Researcher: An exposed isoleucine stands out on an acidic helix of our target, DNA polymerase subunit beta from unclassified Eubacteriales. The binder is an antibody Fv.

The target sequence, possibly a single domain, is: MKEITPEIQQMLEELKEEVLKIAGSDVKKIILFGSYARGDYEEESDIDVMILVGSDNSKKYDNEIVDTQTDLCIKYGKVVMPLFYSYQYYKEKENSMPLYINVKNEGVTVYDAA

The starting design is: VH: QVQLVQSGAEVKKPGSSVKVSCKASGGSISKSEISWVRQAPGQGLEWMGWISVRSGNTNYAQKFQGRVIITADESSNTAYMELNSLKSEDTAVYYCAKEASAYLFRSNYYSPGIIYIWGQGTMVTVSS VL: DIVLTQTPLSLPVSLGDQASISCRSSQSALYSNGNRYLHWYLQKPGQSPKLLIYKASKLASGVPDRFSGSGSGTDFTLKISRVEAEDLGVYFCSQSLKLHIQTFGAGTKLELK

Structure prediction before any mutation:
Amino acid sequence: MKEITPEIQQMLEELKEEVLKIAGSDVKKIILFGSYARGDYEEESDIDVMILVGSDNSKKYDNEIVDTQTDLCIKYGKVVMPLFYSYQYYKEKENSMPLYINVKNEGVTVYDAA
Amino acid sequence: QVQLVQSGAEVKKPGSSVKVSCKASGGSISKSEISWVRQAPGQGLEWMGWISVRSGNTNYAQKFQGRVIITADESSNTAYMELNSLKSEDTAVYYCAKEASAYLFRSNYYSPGIIYIWGQGTMVTVSS
Amino acid sequence: DIVLTQTPLSLPVSLGDQASISCRSSQSALYSNGNRYLHWYLQKPGQSPKLLIYKASKLASGVPDRFSGSGSGTDFTLKISRVEAEDLGVYFCSQSLKLHIQTFGAGTKLELK
């Protein structure tokens, strides 16, 4: 199983900083999931990141995060897929929806407000 | 980082065709967008066209429409540009270039692409 | 069609000079996300172009901070605070506002007096 490289750790730290600038205290948790969290990623694999926010309208940050995606792509040569989700809905569905079950079981916490 | 390595220089006669390859290393092209840009000797950069490797969709500059074919082969990690009916004015260095862009499917939002990686270039000389 | 007009076409300098290169776009480079999709590339003699500045003002990885970019919707400037020998070459501006299309200026040659 592949470890997260120092370069990817630095990229995730920068992503966290940008997410906190975008959404502030609304951010409850940031979770790496998918192949990078499992350690079975390929060079071309997307870096999947779930950003859990307190607001029910999690889409309100979508336009701002897209700037971060492009900047990280140019700097690190990686495709990051950061999406905002409702924290409350995640907690309600974490044992029933396949995506959220996978995130709960394999996710690596990048940031936790608690 | 991804590198783009192009095929070697070619000398062609007028009326013939050329197919330049562009192989990615250090990453896959399967989710990439690739532009082709040429530069005649002593001249500026001229965009020829673009491909989304994932979808196979292309867009060509009007000047080259009907003469240029841009393709990609995910299994060999290679993009191709074919230019037909060559003329002496087609003598140039041909570059492949990788774009950075973002797509946010739940909002159906696309960001414009930004070329950030260039191949080393392929000289194509068209002469009798 | 978008036209990018670069001035000057040739810029003779001495090492250590400040340099300023202009790019004017026939249409705004401002996209709906608030970014300006006007970029700068440097092509050193015998080399491929390299990304220098993107989105008008952001430095690409490894680009020294003596380079800066600025501009509005149609008028853009690249500046070099102190020209070094490695900065010599041709500077191209580019606009990518229309999806799946790239537009280039004619280039500005930065060369020794």

Modeller: Every structure and outcome here is a computational prediction, with no experimental measurement behind it. Numbering is sequential along each chain. Binder residues are marked heavy-chain or light-chain, and all others are the target's.

Researcher: Heavy-chain Y116 rests against C73 and I74, and light-chain Y54 against I74. What do heavy-chain Y116V and light-chain Y54W do?

Modeller: The variant ranks far worse, so the start remains the working design. The tryptophan spreads over D67, T70, D71 and I74, but the valine misses C73, and heavy-chain A100 and I114 leave I74. Disturbed packing around that isoleucine is a plausible cause, though either mutation could be responsible.

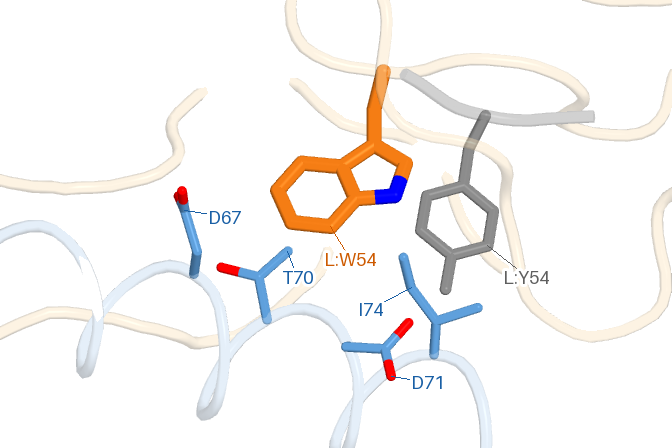
Light-chain Y54W, with the old side chain gray, the new one orange, and target D67, T70, D71 and I74 blue. Dashes in these pictures mark polar contacts in a single prediction; the text goes by what most predictions agree on, which may be fewer bonds.

Researcher: What about heavy-chain S107D with light-chain K58Y? The serine grazes D62, and the lysine forms a salt bridge with D71.

Modeller: The pair is predicted to be damaging and is dropped. The aspartate pairs with K59 but sits near the like-charged D62, while the tyrosine makes no lasting contact. Repulsion and the lost bridge may both contribute.

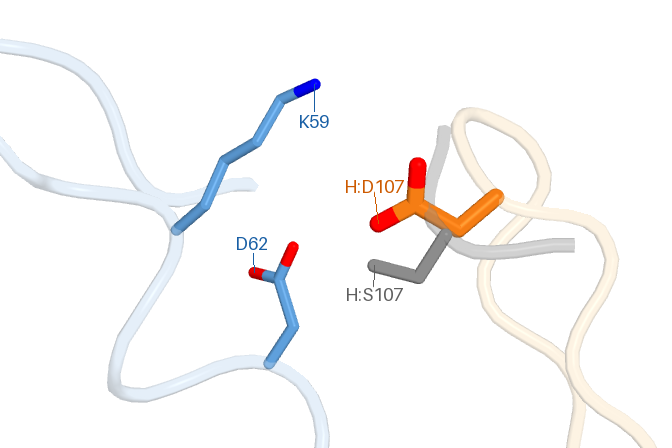
Heavy-chain S107D beside target K59 and D62.

Researcher: In CDR-H3, heavy-chain A102 touches V66 and Q69, while heavy-chain R106 leans on K59, pairs with D62 and hydrogen-bonds to the F84 backbone. How do heavy-chain A102F and R106L fare?

Modeller: They rank about the same and are not kept. The phenylalanine reaches Q69, T70, C73 and V79, whereas the leucine retains only K59. Added packing may offset the lost polar bonds.

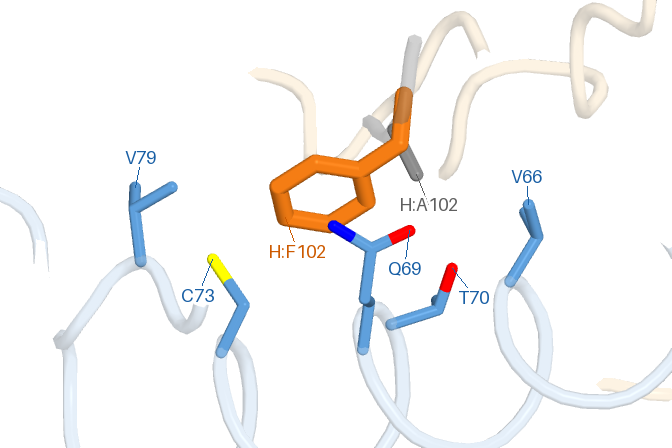
Heavy-chain A102F among target V66, Q69, T70, C73 and V79.

Researcher: And heavy-chain F105Y with light-chain L59R, where neither original residue has a steady hold on the target?

Modeller: These are predicted to be tolerated, without gain, so the working design stands. Neither replacement engages the target, which probably explains the indifference, although light-chain K55 picks up a salt bridge with D67.

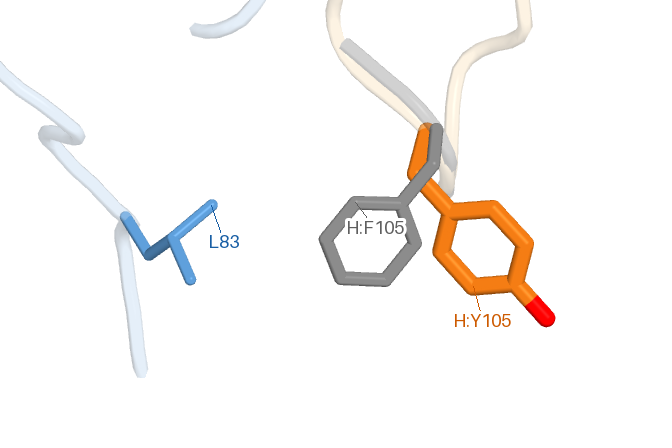
Heavy-chain F105Y with target L83.

Researcher: Heavy-chain S101 brushes T70, and light-chain S61 brushes K75. What comes of heavy-chain S101Y and light-chain S61Q?

Modeller: By the model, the variant is about as likely to bind, and it is set aside. The tyrosine still only skims T70, and the glutamine skims I74 and K75. The extra bulk apparently finds little to grip.

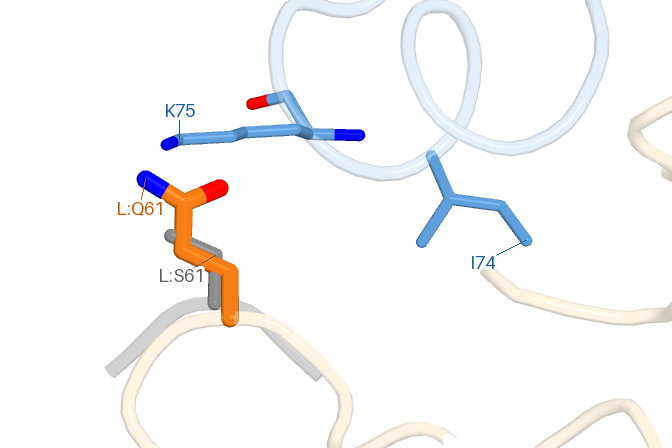
Light-chain S61Q near target I74 and K75.

Researcher: This round pairs heavy-chain S28H with light-chain K58H. The CDR-H1 serine lies against E44, and the CDR-L2 lysine bridges to D71. What happens?

Modeller: The ranking hardly moves, and neither is adopted. The heavy-chain histidine keeps E44, while the light-chain one lets go of D71. That bridge therefore seems dispensable here, unless new packing of heavy-chain R106 against L83 compensates.

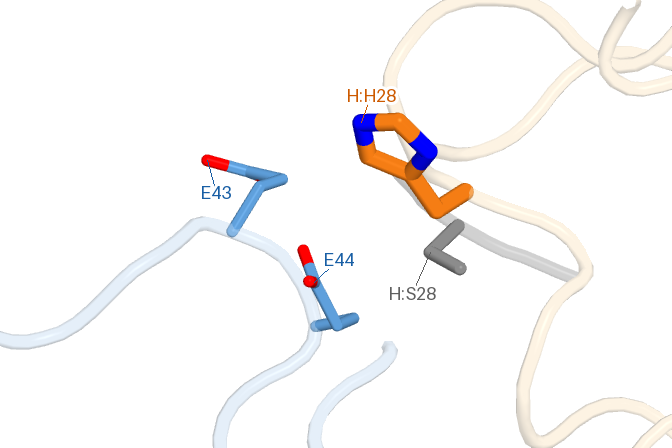
Heavy-chain S28H beside target E43 and E44.

Researcher: How about heavy-chain Y110R and light-chain K55H? The tyrosine has no stable target contact, and the lysine pairs with D71.

Modeller: This variant ranks better and becomes the working design. The arginine makes no steady contact, and the histidine merely grazes D67 and T70. Elsewhere, heavy-chain Y103 gains a backbone hydrogen bond to Q69 and packing against M81, and light-chain L51 meets I74. The benefit may be indirect, since the mutated residues' own contacts do not explain it.

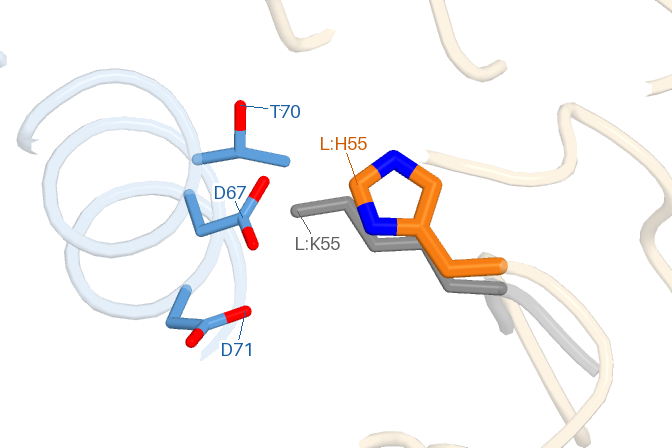
Light-chain K55H with target D67, T70 and D71.

Researcher: Light-chain N35, in CDR-L1, hydrogen-bonds to D67, and light-chain K58 still pairs with D71. What do light-chain N35K and K58Y give?

Modeller: They give a design less likely to bind, by the model, and are discarded. The new lysine forms a salt bridge with D67, while the tyrosine loses D71. Both rounds with this tyrosine rank worse, which casts suspicion on it, but neither isolates it, and histidine loses the same bridge without evident cost.

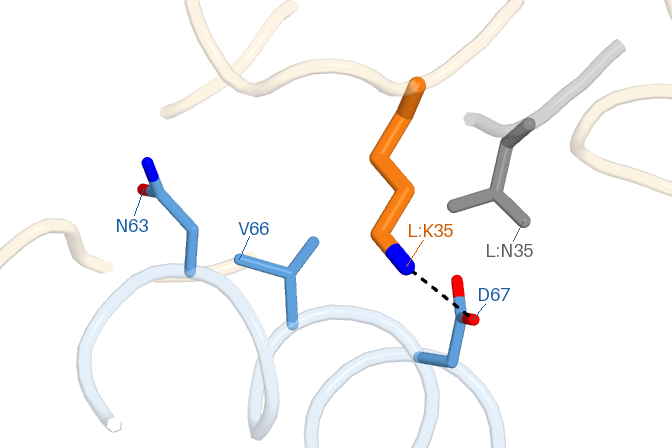
Light-chain N35K near target N63, V66 and D67.

Researcher: In the working design, heavy-chain F105 now rests on L83, and heavy-chain S111 lightly touches V66 and T70. What follows from heavy-chain F105P and S111T?

Modeller: Together they are predicted to be advantageous, and both carry forward. Proline settles on M81 and threonine on V66. Heavy-chain L104 adds I65 and P82, and heavy-chain S107 hydrogen-bonds to D62, though heavy-chain R106 loses its bridge there. Proline restricts the backbone and threonine adds a methyl group, so together they may seat the loop better between helix and strand.

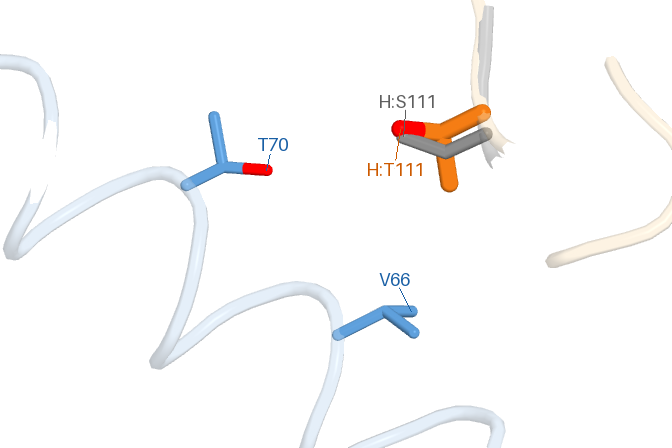
Heavy-chain S111T beside target V66 and T70.

Researcher: Take heavy-chain S107T and Y109Q. The serine has that bond to D62, and the tyrosine covers D62 and V66 while hydrogen-bonding to N63.

Modeller: That combination ranks worse and is left behind. Neither new residue holds the target, and heavy-chain L104 slips off D62, I65 and V66. The original pair probably helps brace the loop against the helix.

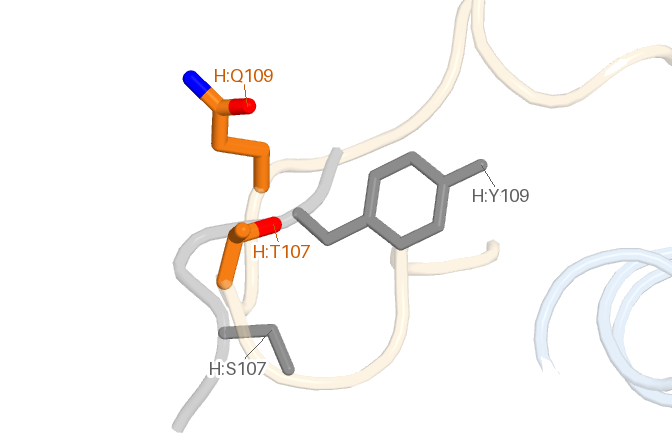
Heavy-chain Y109Q and S107T, with the old binder laid onto the new pose and no target residue close enough to draw.

Researcher: What of heavy-chain S28Q and A102L, where the serine contacts E44 and the alanine V66 and Q69?

Modeller: They are predicted to be severely damaging, so the working design stays. Both replacements keep those partners, but heavy-chain Y103 loses its bond to Q69, and heavy-chain L104 loses I65 and V66. The new leucine may displace the loop. Size alone is an incomplete explanation, since phenylalanine is tolerated there in an earlier setting.

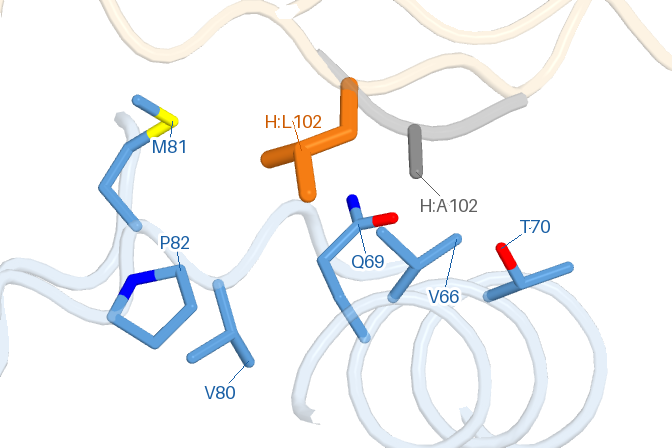
Heavy-chain A102L among target V66, Q69, T70 and M81.

Researcher: Heavy-chain G27 just reaches E43, and heavy-chain S107 bonds to D62. How do heavy-chain G27L and S107G compare?

Modeller: The model makes this variant far less likely to bind, and it is dropped. The leucine only brushes E44, the glycine loses D62, and heavy-chain L104 leaves P82. Removing the hydroxyl and loosening the backbone could unsettle CDR-H3, although the CDR-H1 glycine may matter too.

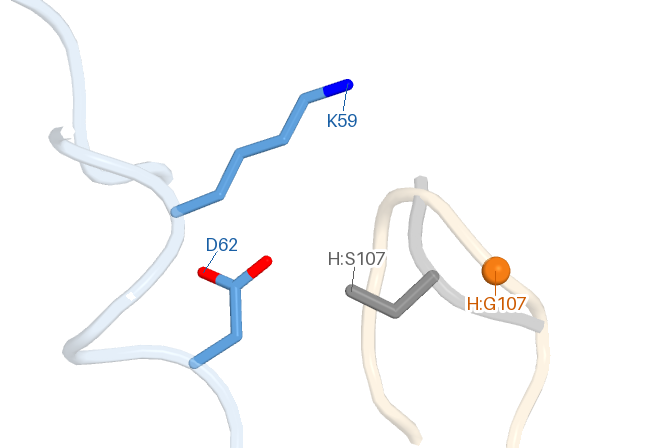
Heavy-chain S107G with target K59 and D62.

Researcher: Consider heavy-chain S52D and A102G with light-chain N35S. The CDR-H2 serine has no steady partner, the alanine touches V66 and Q69, and the asparagine bonds to D67.

Modeller: The trio ranks better and enters the working design. The glycine backbone hydrogen-bonds to T70, the new serine preserves the D67 bond, and the aspartate stays unengaged. Light-chain N33 gains bonds to D67 and the N63 backbone. Smaller side chains may let both loops fit the helix more closely, but no single mutation can take the credit.

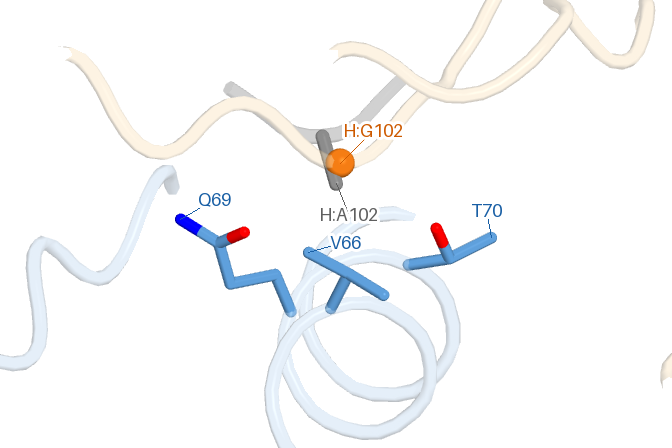
Heavy-chain A102G beside target V66, Q69 and T70.

Researcher: And heavy-chain G27H with light-chain N33L? The glycine grazes E43, and the asparagine makes those bonds to N63 and D67.

Modeller: The pair is predicted to be damaging and is not retained. Histidine still only grazes E43. Leucine lies against N63 but makes neither hydrogen bond, and heavy-chain S107 also loses its bond to D62. A nonpolar side chain probably suits this polar spot poorly.

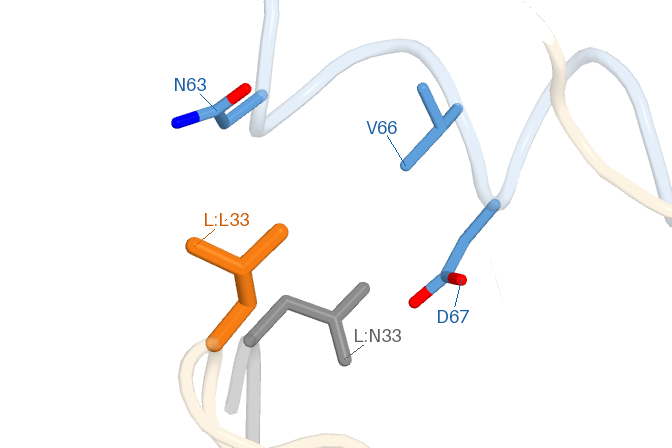
Light-chain N33L near target N63, V66 and D67.

Researcher: The backbones of heavy-chain G102 and Y103 bond to T70 and Q69 respectively, and heavy-chain Y116 covers C73 and I74. What do heavy-chain G102D, Y103N and Y116Q do?

Modeller: They rank far worse, leaving the working design unchanged. No reliable binding arrangement emerges, so contacts cannot explain the result. Losing two aromatic rings while adding negative charge near an acidic helix is a possible cause.

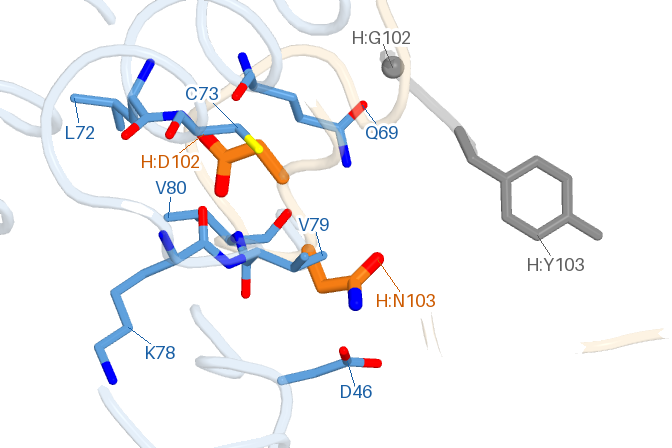
Heavy-chain G102D and Y103N, with the variant laid onto the earlier design's pose, near target residues including D46, Q69, C73 and V79.

Researcher: Which design is best overall?

Modeller: The one carrying heavy-chain S52D, A102G, F105P, Y110R and S111T, with light-chain N35S and K55H. It ranks far better than the start, and its interface is predicted with confidence.

Its sequence is: VH: QVQLVQSGAEVKKPGSSVKVSCKASGGSISKSEISWVRQAPGQGLEWMGWIDVRSGNTNYAQKFQGRVIITADESSNTAYMELNSLKSEDTAVYYCAKEASGYLPRSNYRTPGIIYIWGQGTMVTVSS VL: DIVLTQTPLSLPVSLGDQASISCRSSQSALYSNGSRYLHWYLQKPGQSPKLLIYHASKLASGVPDRFSGSGSGTDFTLKISRVEAEDLGVYFCSQSLKLHIQTFGAGTKLELK

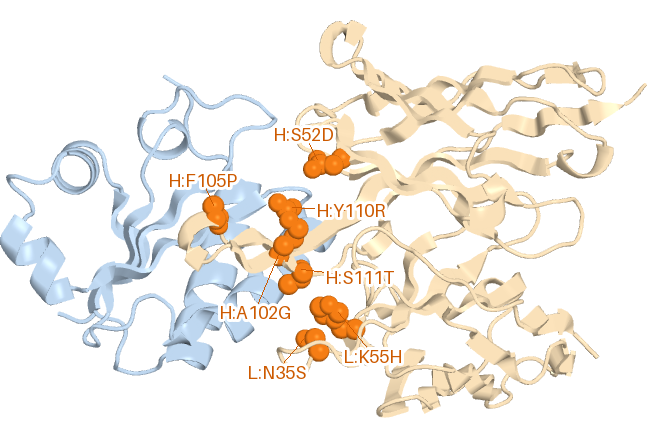
The whole final complex, with the target pale blue, the binder pale orange, and side chains that differ from the start as orange spheres.

Researcher: So what does this target want from a binder?

Modeller: The predictions favor a CDR-H3 fitted closely between helix and strand. Heavy-chain G102 and Y103 offer backbone bonds to T70 and Q69. Heavy-chain L104, P105 and T111 supply nonpolar surface for I65, V66, M81 and P82, while heavy-chain R106 bonds to the F84 backbone.

Along the helix's polar residues, they favor neutral hydrogen-bonding partners: heavy-chain S107 for D62, heavy-chain Y109 for N63, and light-chain N33 and S35 for D67. Around I74, they favor keeping the rings of heavy-chain Y116 and light-chain Y54, with light-chain K58 nearby for D71.

Because the mutations come in groups, the cautions are inferences. Avoid replacing those tyrosines around I74 or heavy-chain S107 and Y109, putting leucine or aspartate at heavy-chain 102, or placing leucine at light-chain 33 or tyrosine at light-chain 58.